The target is the TrpR-like protein YerC/YecD.

Target sequence: MEVGSKLRDPLIDRLFEDILLLESKEECYRFFADLCTVGEIKALAQRLEVARMLYDNKTYAAIGERTGASTATISRVKRFLEYGAGGYSLILTREQTRKKKTTDAVEGKRTREENAGGD

Starting antibody Fv, with heavy (HC) and light (LC) chains each numbered sequentially: VH: QVQLVQSGGGVVQPRRSLRLSCAASGFTVSTYAMHWVRQAPGKGLEWVAVIRAYDGRTYYADSVKGRFTVSRDNSKNTLYLQMNSLRAEDTSVYYCARVYLEEDDDDDVSTYMDTWGQGTLVTVSS VL: QPVLTQPPSASGSPGQRVTISCSGSSSNIGNLQVNWYQQLPGTAPKLLIYSDNKRASGVPDRFSGSKSGTSASLAISGLQSEDEAVYYCAADDTSGLGYYVFGGGTKLTVL

In silico complex, binder last:
């Protein structure tokens, strides 16, 4: 789906170019705190967590309990995850790669300790 | 004009393989989710598989999982269904379909199969 | 074996109103959108109704859809001979990403 074509706009392009200038989580907090209401930021964070949990095959009940999202919100996020512009998949895939890298480092250290201790 | 033109069907023996093609025109195949749907003779529609827009992840019905593979060739703007280890119960007309995502003014989001190919008959017979 | 349940057949006389039911669960109709597809004899399916109650382009307003709880209904008023077809309800399913389900189909006969 070429969903992004409706969003193409010089002001929106500039916004995304400026977001790419952010270099840390602290800079993100400062910029989005000025740009958005607390409610807007919380809604964005909720939708992303819903997408993450759907990607991990969690049930609607588990997602609602953890995030407070309504079934309508969960269903909307599911539709975009399945049929949207691939933005959720893009970010969630990168998160999994980062998480696997961290887990492999911990497993390698734990395995090395077991071999030394067990032998 | 958005169009899906299918090819590649035929008669094949059990445990053999066949590849179906679904050529898209009027849109870029990689920017839409695409489904495969089949219909056994005299029976209803059965969902087979989907390939997601952009990242190309695939999901399959339990009845075909492990035997069928969806792929696409973006240079030819074509969707494929590779069918391996074919069985008699795979005998069907196979359709490809594009999923359209519609956003309206009220932030409502609708998804539906807006364009279907003409169908390709696959007969698995000894 | 279809996840969504439809009557296997329905009939009506020209000019009459017929309804076709579709029964599902919270894993599909209850939480997700219902679409209806029309399949004329010897042809590919065609979108008729989407998002529970919205008509596809070119579909006359004598076709209407509705949803209540985990059930959906397609109504056809002013029945015409060209309405003779098989009608399928369909939805995404919460059991997994990408999963889609069809009803068993209802063969409509115009008497």
């Amino acid at each position: 789906m070429e969903v992004g074509s409706k969003l193409r706009d010089p002001l929106i392009d500039r916004l995304f170019e400026d977001i790419l200038l952010l270099e840390s989580k602290e800079e993100c907090y400062r910029f989005f705190a000025d740009l958005c209401t607390v409610g807007e930021i919380k809604a964005l964070a909720q939708r992303l967590e819903v997408a993450r949990m759907l990607y991990d095959n969690k049930t609607y009940a588990a997602i609602g309990e953890r995030t407070g999202a309504s079934t309508a919100t969960i269903s909307r996020v599911k539709r975009f995850l399945e049929y949207g512009a691939g933005g959720y998949s893009l970010i969630l895939t990168r998160e999994q790669t980062r998480k696997k890298k961290t887990t492999d480092a911990v497993e390698g250290k734990r395995t090395r300790e077991e071999n030394a201790g067990g032998d | 004009q958005v169009q899906l033109v299918q090819s590649g069907g035929g008669v094949v023996q059990p445990r053999r393989s066949l590849r179906l093609s679904c050529a898209a025109s009027g849109f870029t195949v990689s920017t839409y989710a695409m489904h495969w749907v089949r219909q056994a003779p005299g029976k209803g529609l059965e969902w087979v598989a989907v390939i997601r827009a952009y990242d190309g992840r695939t999901y399959y019905a339990d009845s075909v999982k492990g035997r069928f593979t969806v792929s696409r060739d973006n240079s030819k703007n074509t969707l494929y269904l590779q069918m391996n280890s074919l069985r008699a119960e795979d005998t069907s007309v196979y359709y490809c379909a594009r999923v359209y995502l519609e956003e309206d003014d009220d932030d409502d989001v609708s998804t539906y199969m807006d364009t279907w190919g003409q169908g390709t008959l696959v007969t698995v017979s000894s | 074996q279809p996840v969504l349940t439809q009557p296997p057949s329905a009939s009506g006389s020209p000019g009459q109103r017929v309804t076709i039911s579709c029964s599902g669960s919270s894993s599909n109709i209850g939480n997700l959108q219902v679409n209806w597809y029309q399949q004329l004899p010897g042809t590919a399916p065609k979108l008729l109704i989407y998002s529970d109650n919205k008509r596809a382009s070119g579909v006359p307003d004598r076709f209407s859809g509705s949803k209540s709880g985990t059930s959906a209904s397609l109504a056809i008023s002013g029945l015409q001979s060209e309405d003779e077809a098989v009608y399928y309800c369909a939805a995404d399913d919460t059991s997994g990403l990408g999963y889609y389900v069809f009803g068993g189909g209802t063969k409509l006969t115009v008497l």

All structures and binding outcomes here are computed predictions, not measurements.

## Round 1: HC Y32W/R52E

HC Y32 rests against target M1, while HC R52 touches target E82 and hydrogen-bonds to S89. With both swapped, the design ranks about the same, so the start remains the incumbent, the best design so far.

The tryptophan still meets M1. The glutamate loses the S89 bond and puts a negative charge near E82, which seems either tolerated or offset by other changes.

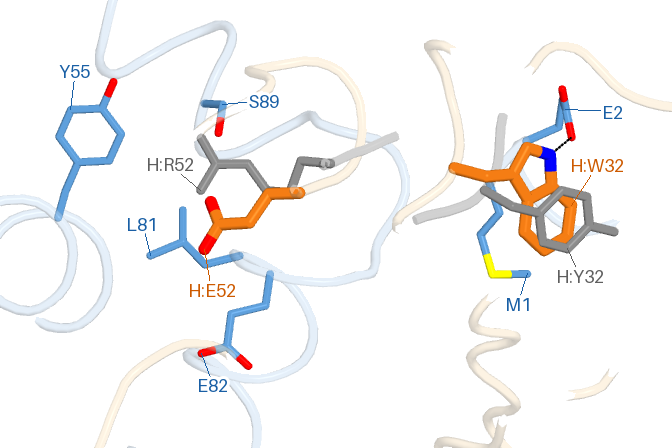
HC Y32W/R52E near target M1, E82 and S89, with old side chains gray, new ones orange and target residues blue. Only one of the repeated predictions is pictured each time, with dashes for its possible hydrogen bonds; the discussion ignores those that don't recur across predictions.

## Round 2: HC V109L / LC G96Q

HC V109 lies against target R76 and F80 and makes a backbone hydrogen bond to R79. LC G96 grazes target K78 and E82. The ranking is essentially unchanged, and the incumbent stays.

Leucine reproduces valine's contacts, suggesting room for one more carbon, and the glutamine finds no lasting partner.

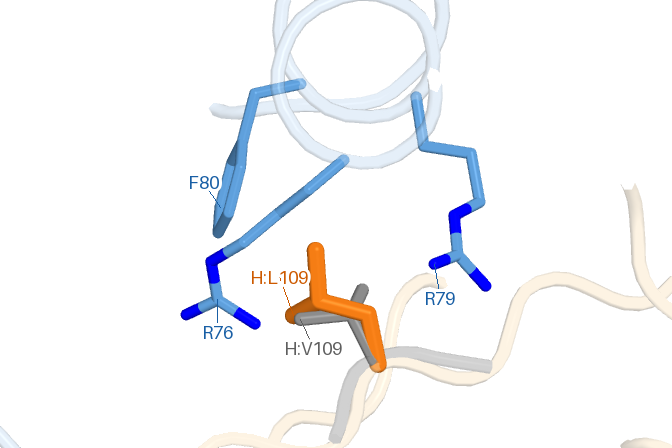
HC V109L beside target R76, R79 and F80.

## Round 3: HC Y54V / LC L97R

HC Y54 touches target M1 and A85 and hydrogen-bonds to the M1 backbone. LC L97 sits against target L81 and E82. This pair ranks far worse.

Valine only brushes A85, arginine makes no stable contact, and backbone bonds to target K78, R79 and E82 disappear. Lost packing at either position could be responsible.

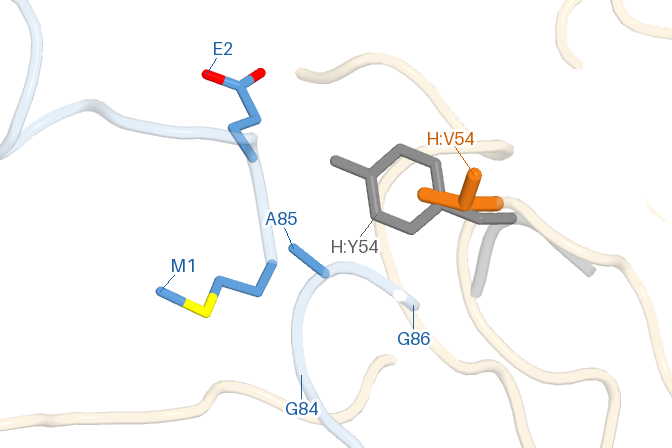
HC Y54V near target M1 and A85.

## Round 4: HC Y32I / LC Y100L

HC Y32 contacts target M1, and LC Y100 just reaches target Y83. Replacing both tyrosines ranks worse.

Isoleucine keeps the M1 contact, but leucine has no hold on Y83, and LC N31 and L32 let go of target S75. A new salt bridge between HC R52 and target E82 apparently does not compensate.

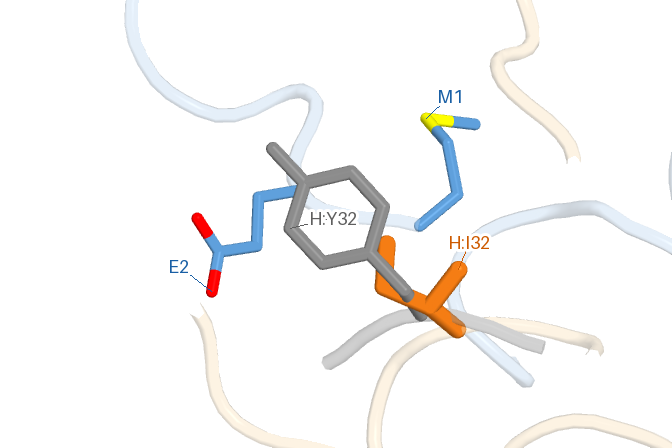
HC Y32I beside target M1 and E2.

## Round 5: HC V109Y/T111I

HC V109 meets target R76, R79 and F80, and nearby HC T111 leans on R79 and Y83. The result ranks far worse than the incumbent.

The complex cannot be modelled reliably, so there are no new contacts to interpret. Both swaps add bulk, making crowding a possible cause.

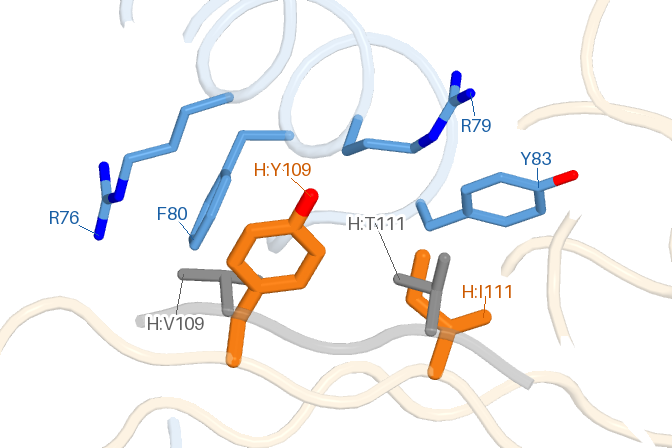
HC V109Y/T111I with target R76, R79, F80 and Y83.

## Round 6: HC Y54R / LC Y100H

These swaps replace the HC tyrosine that bonds to target M1 and the LC tyrosine that skims target Y83. The design ranks far worse.

No dependable binding arrangement is predicted. Flexible, charged arginine may be a poor substitute for an aromatic ring, but the histidine could also contribute.

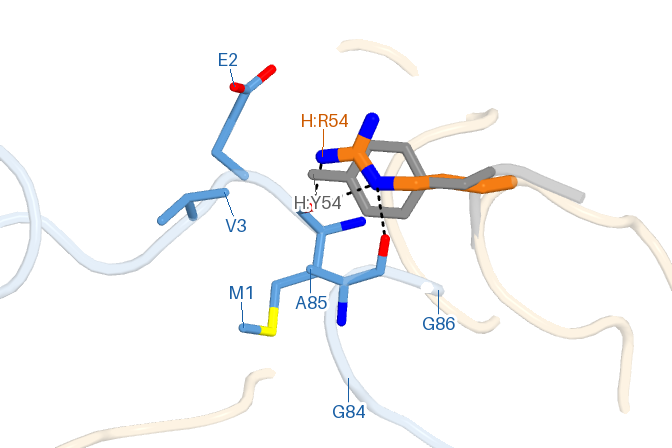
HC Y54R with target M1, V3 and A85.

## Round 7: HC Y54G / LC N31S

HC Y54 spans target M1 and A85, while LC N31 touches target Y60 and makes a backbone bond to S75. Shrinking both ranks worse.

Serine retains the S75 bond, which needs no particular side chain, but loses Y60. Glycine loses the tyrosine's contacts altogether. The reduced packing probably outweighs hydrogen bonds gained elsewhere.

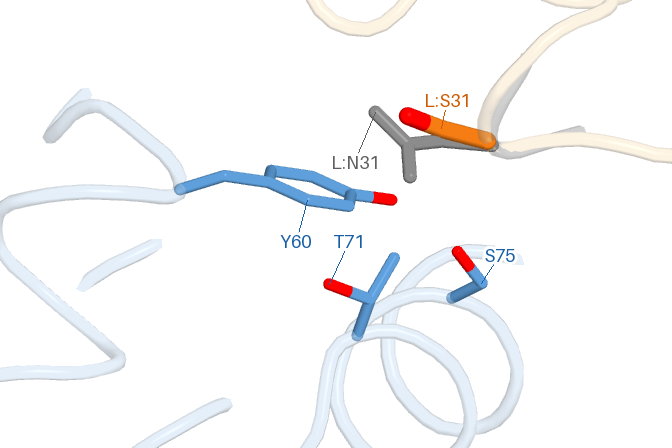
LC N31S near target Y60, T71 and S75.

## Round 8: HC Y100A / LC L32Y

HC Y100 lies against target M1, and LC L32 against target S75. Together, the swaps rank worse.

The new LC tyrosine keeps S75 and adds a hydrogen bond to target Y60. However, alanine falls short of M1, and LC D92 no longer presses against target Y83. These losses may cancel any benefit from the new bond.

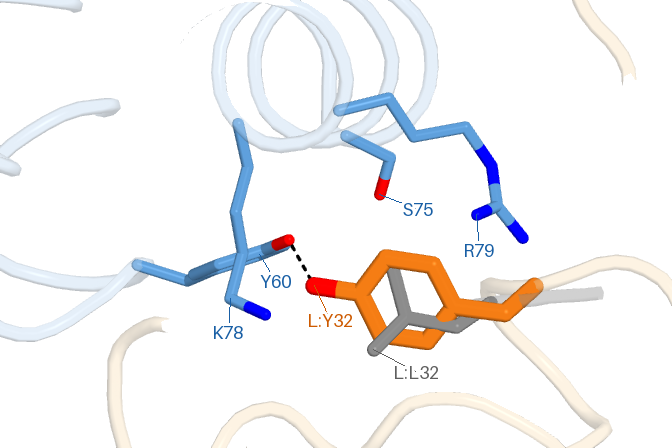
LC L32Y near target Y60 and S75.

## Round 9: HC R57K / LC L32M

HC R57 touches and hydrogen-bonds to target Y55, while LC L32 contacts target S75. This design ranks better and becomes the incumbent.

Methionine reaches target Y60 as well as S75, and LC L97 picks up target K78. Lysine has no consistent contact here. Methionine's longer, unbranched chain plausibly fits this surface better, though the pairing leaves the credit uncertain.

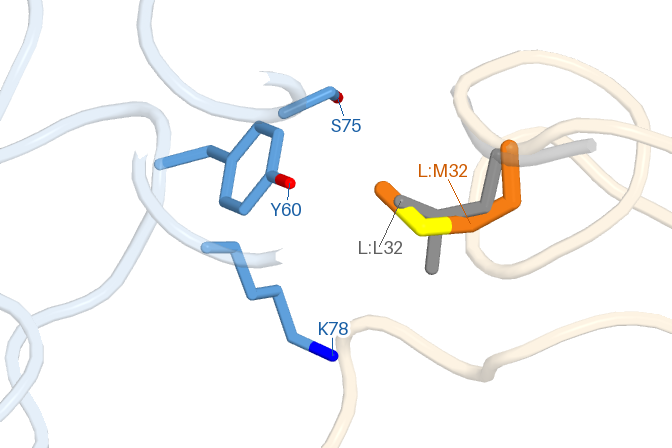
LC L32M beside target Y60, S75 and K78.

## Round 10: HC Y54M/E103N

In the new incumbent, HC Y54 bonds to the target M1 backbone and covers A85 and G86. HC E103 makes a backbone bond to target K6. The variant ranks worse.

Asparagine preserves the K6 bond, but methionine keeps only G86. HC T31 and L101 also lose M1, suggesting a looser predicted grip on the target's N-terminus.

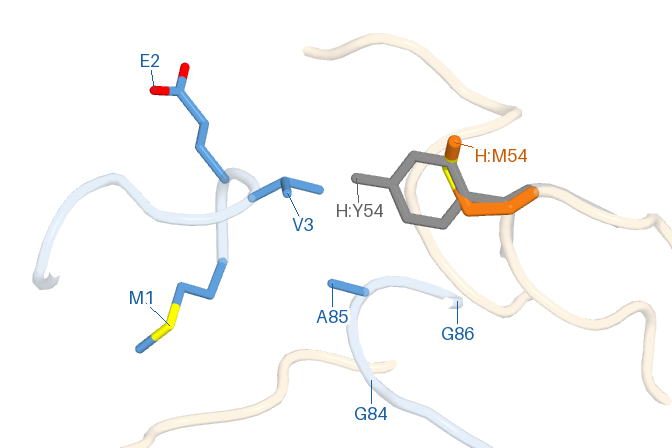
HC Y54M near target M1, A85 and G86.

## Round 11: HC D55P / LC M32L

HC D55 hydrogen-bonds to target S89, and LC M32, here returned to leucine, contacts target Y60 and S75. The combination ranks worse.

Proline cannot make aspartate's side-chain bond and scarcely meets S89. Leucine trades Y60 for target K78. Either change could explain the drop.

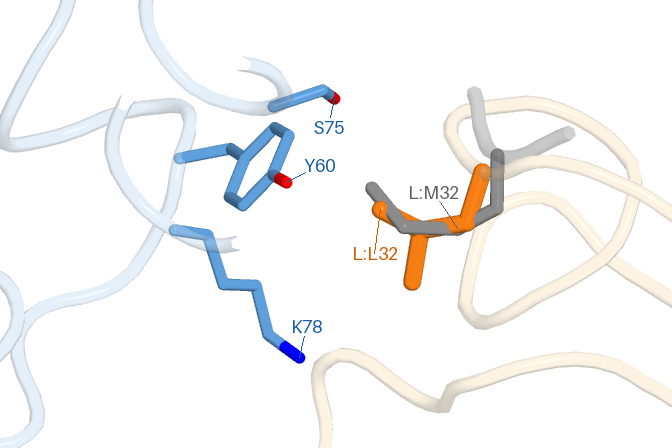
LC M32L beside target Y60, S75 and K78.

## Round 12: HC R52W/S110H

HC R52 rests on target E82, while HC S110 has no regular target partner. The pair ranks better, and both swaps join the incumbent.

Tryptophan covers target L81 and E82, LC L97 shifts from that patch to target Y55, and HC Y54 gains target V3. The broad ring likely suits this helix surface. Histidine makes no lasting contact, although it could affect the loop's shape.

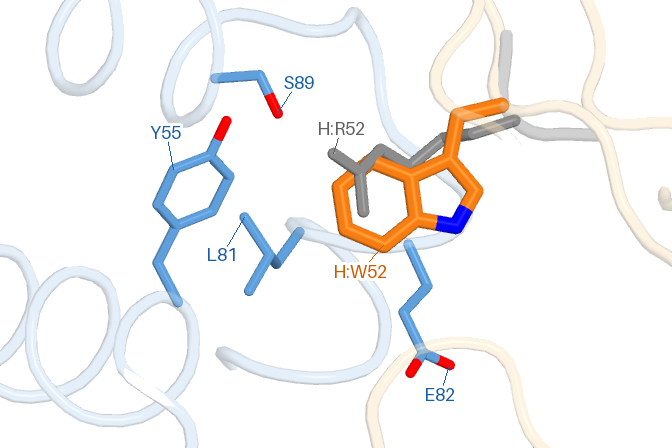
HC R52W among target Y55, L81, E82 and S89.

## Round 13: HC A53P/T111V

HC A53 lightly brushes target G84, and HC T111 sits against target R79 and Y83. Ranking better, this design takes over as incumbent.

Proline now contacts Y83 and may stiffen its loop. Valine keeps threonine's contacts and approximate shape while replacing a hydroxyl with a methyl. Both plausibly give the Y83 ring more nonpolar surroundings.

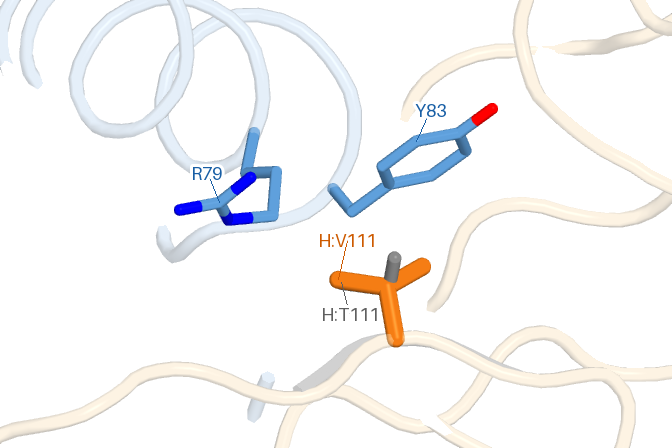
HC T111V beside target R79 and Y83.

## Round 14: HC A33G/V99P

HC A33 and V99 both press against target Y83. With these swaps, the design ranks far worse.

The new proline still touches Y83, but glycine hardly does, and HC P53 loses it too, even as HC H35 gains a hydrogen bond to it. Both swaps alter backbone flexibility, so they may distort the pocket around the ring.

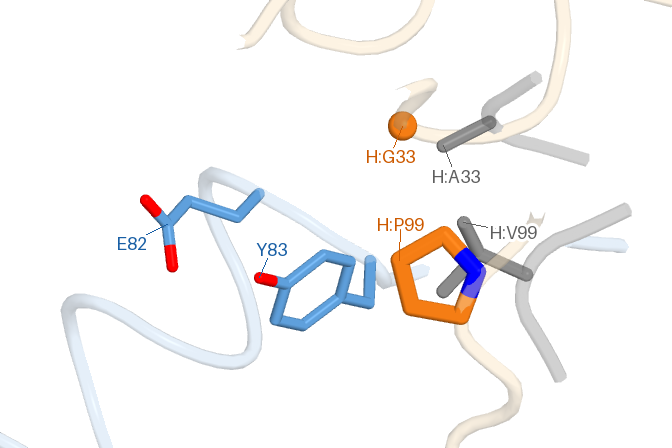
HC A33G/V99P near target E82 and Y83.

## Round 15: HC V111F / LC M32I

HC V111 contacts target R79 and Y83, and LC M32 spans target Y60 and S75. The variant ranks far worse, leaving the incumbent in place.

Phenylalanine keeps valine's partners, but HC P53 loses Y83 and HC V109 stops packing against target R76 and R79, suggesting crowding. Isoleucine loses Y60 and only grazes S75.

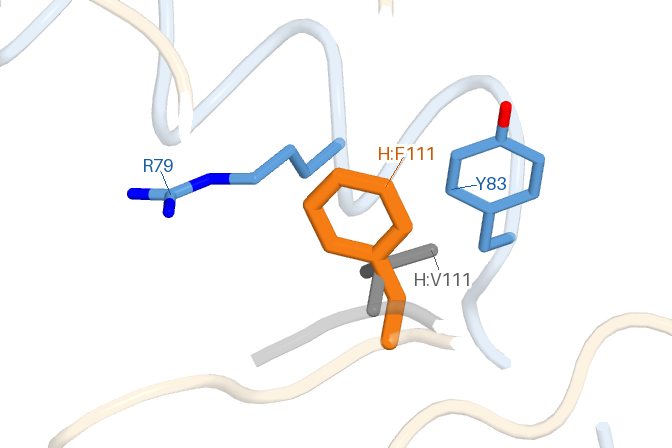
HC V111F beside target R79 and Y83.

## The final design

The best design comes from round 13 and carries HC R52W/A53P/R57K/S110H/T111V and LC L32M. It ranks far better than the start, and its interface is predicted with confidence.

Final sequence: VH: QVQLVQSGGGVVQPRRSLRLSCAASGFTVSTYAMHWVRQAPGKGLEWVAVIWPYDGKTYYADSVKGRFTVSRDNSKNTLYLQMNSLRAEDTSVYYCARVYLEEDDDDDVHVYMDTWGQGTLVTVSS VL: QPVLTQPPSASGSPGQRVTISCSGSSSNIGNMQVNWYQQLPGTAPKLLIYSDNKRASGVPDRFSGSKSGTSASLAISGLQSEDEAVYYCAADDTSGLGYYVFGGGTKLTVL

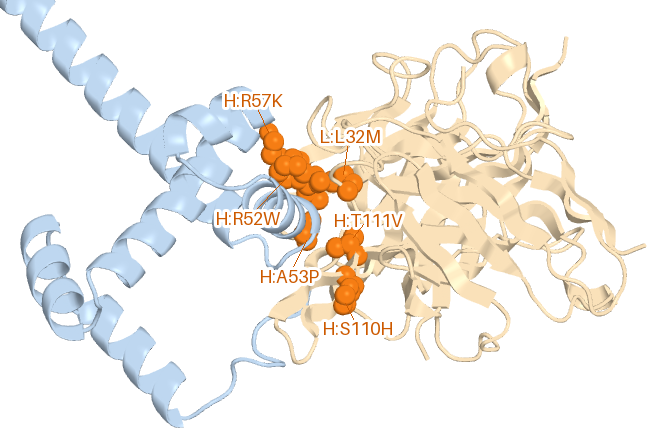
The final complex, with the target pale blue, the binder pale orange and side chains that differ from the start as orange spheres.

## What this target wants

The predictions favor a snug, largely nonpolar pocket around target Y83, built from HC A33, P53, V99, L101 and V111, with a hydrogen bond from LC D92. Beside it, either valine or leucine at HC 109 suits target R76 and F80.

Farther out, they favor a broad aromatic at HC 52 against target Y55, L81 and E82, and a flexible methionine at LC 32 across target Y60 and S75. Tyrosine at HC 54 offers both a ring for target A85 and a hydrogen bond to the M1 backbone, and every design replacing it ranks worse. HC D55 supplies a polar partner for target S89.

Because the swaps come in pairs, individual preferences remain inferences. With that caveat, the predictions argue against large rings at HC 109 or 111, glycine at HC 33 combined with proline at HC 99, and swaps that give up packing against target M1 or Y60.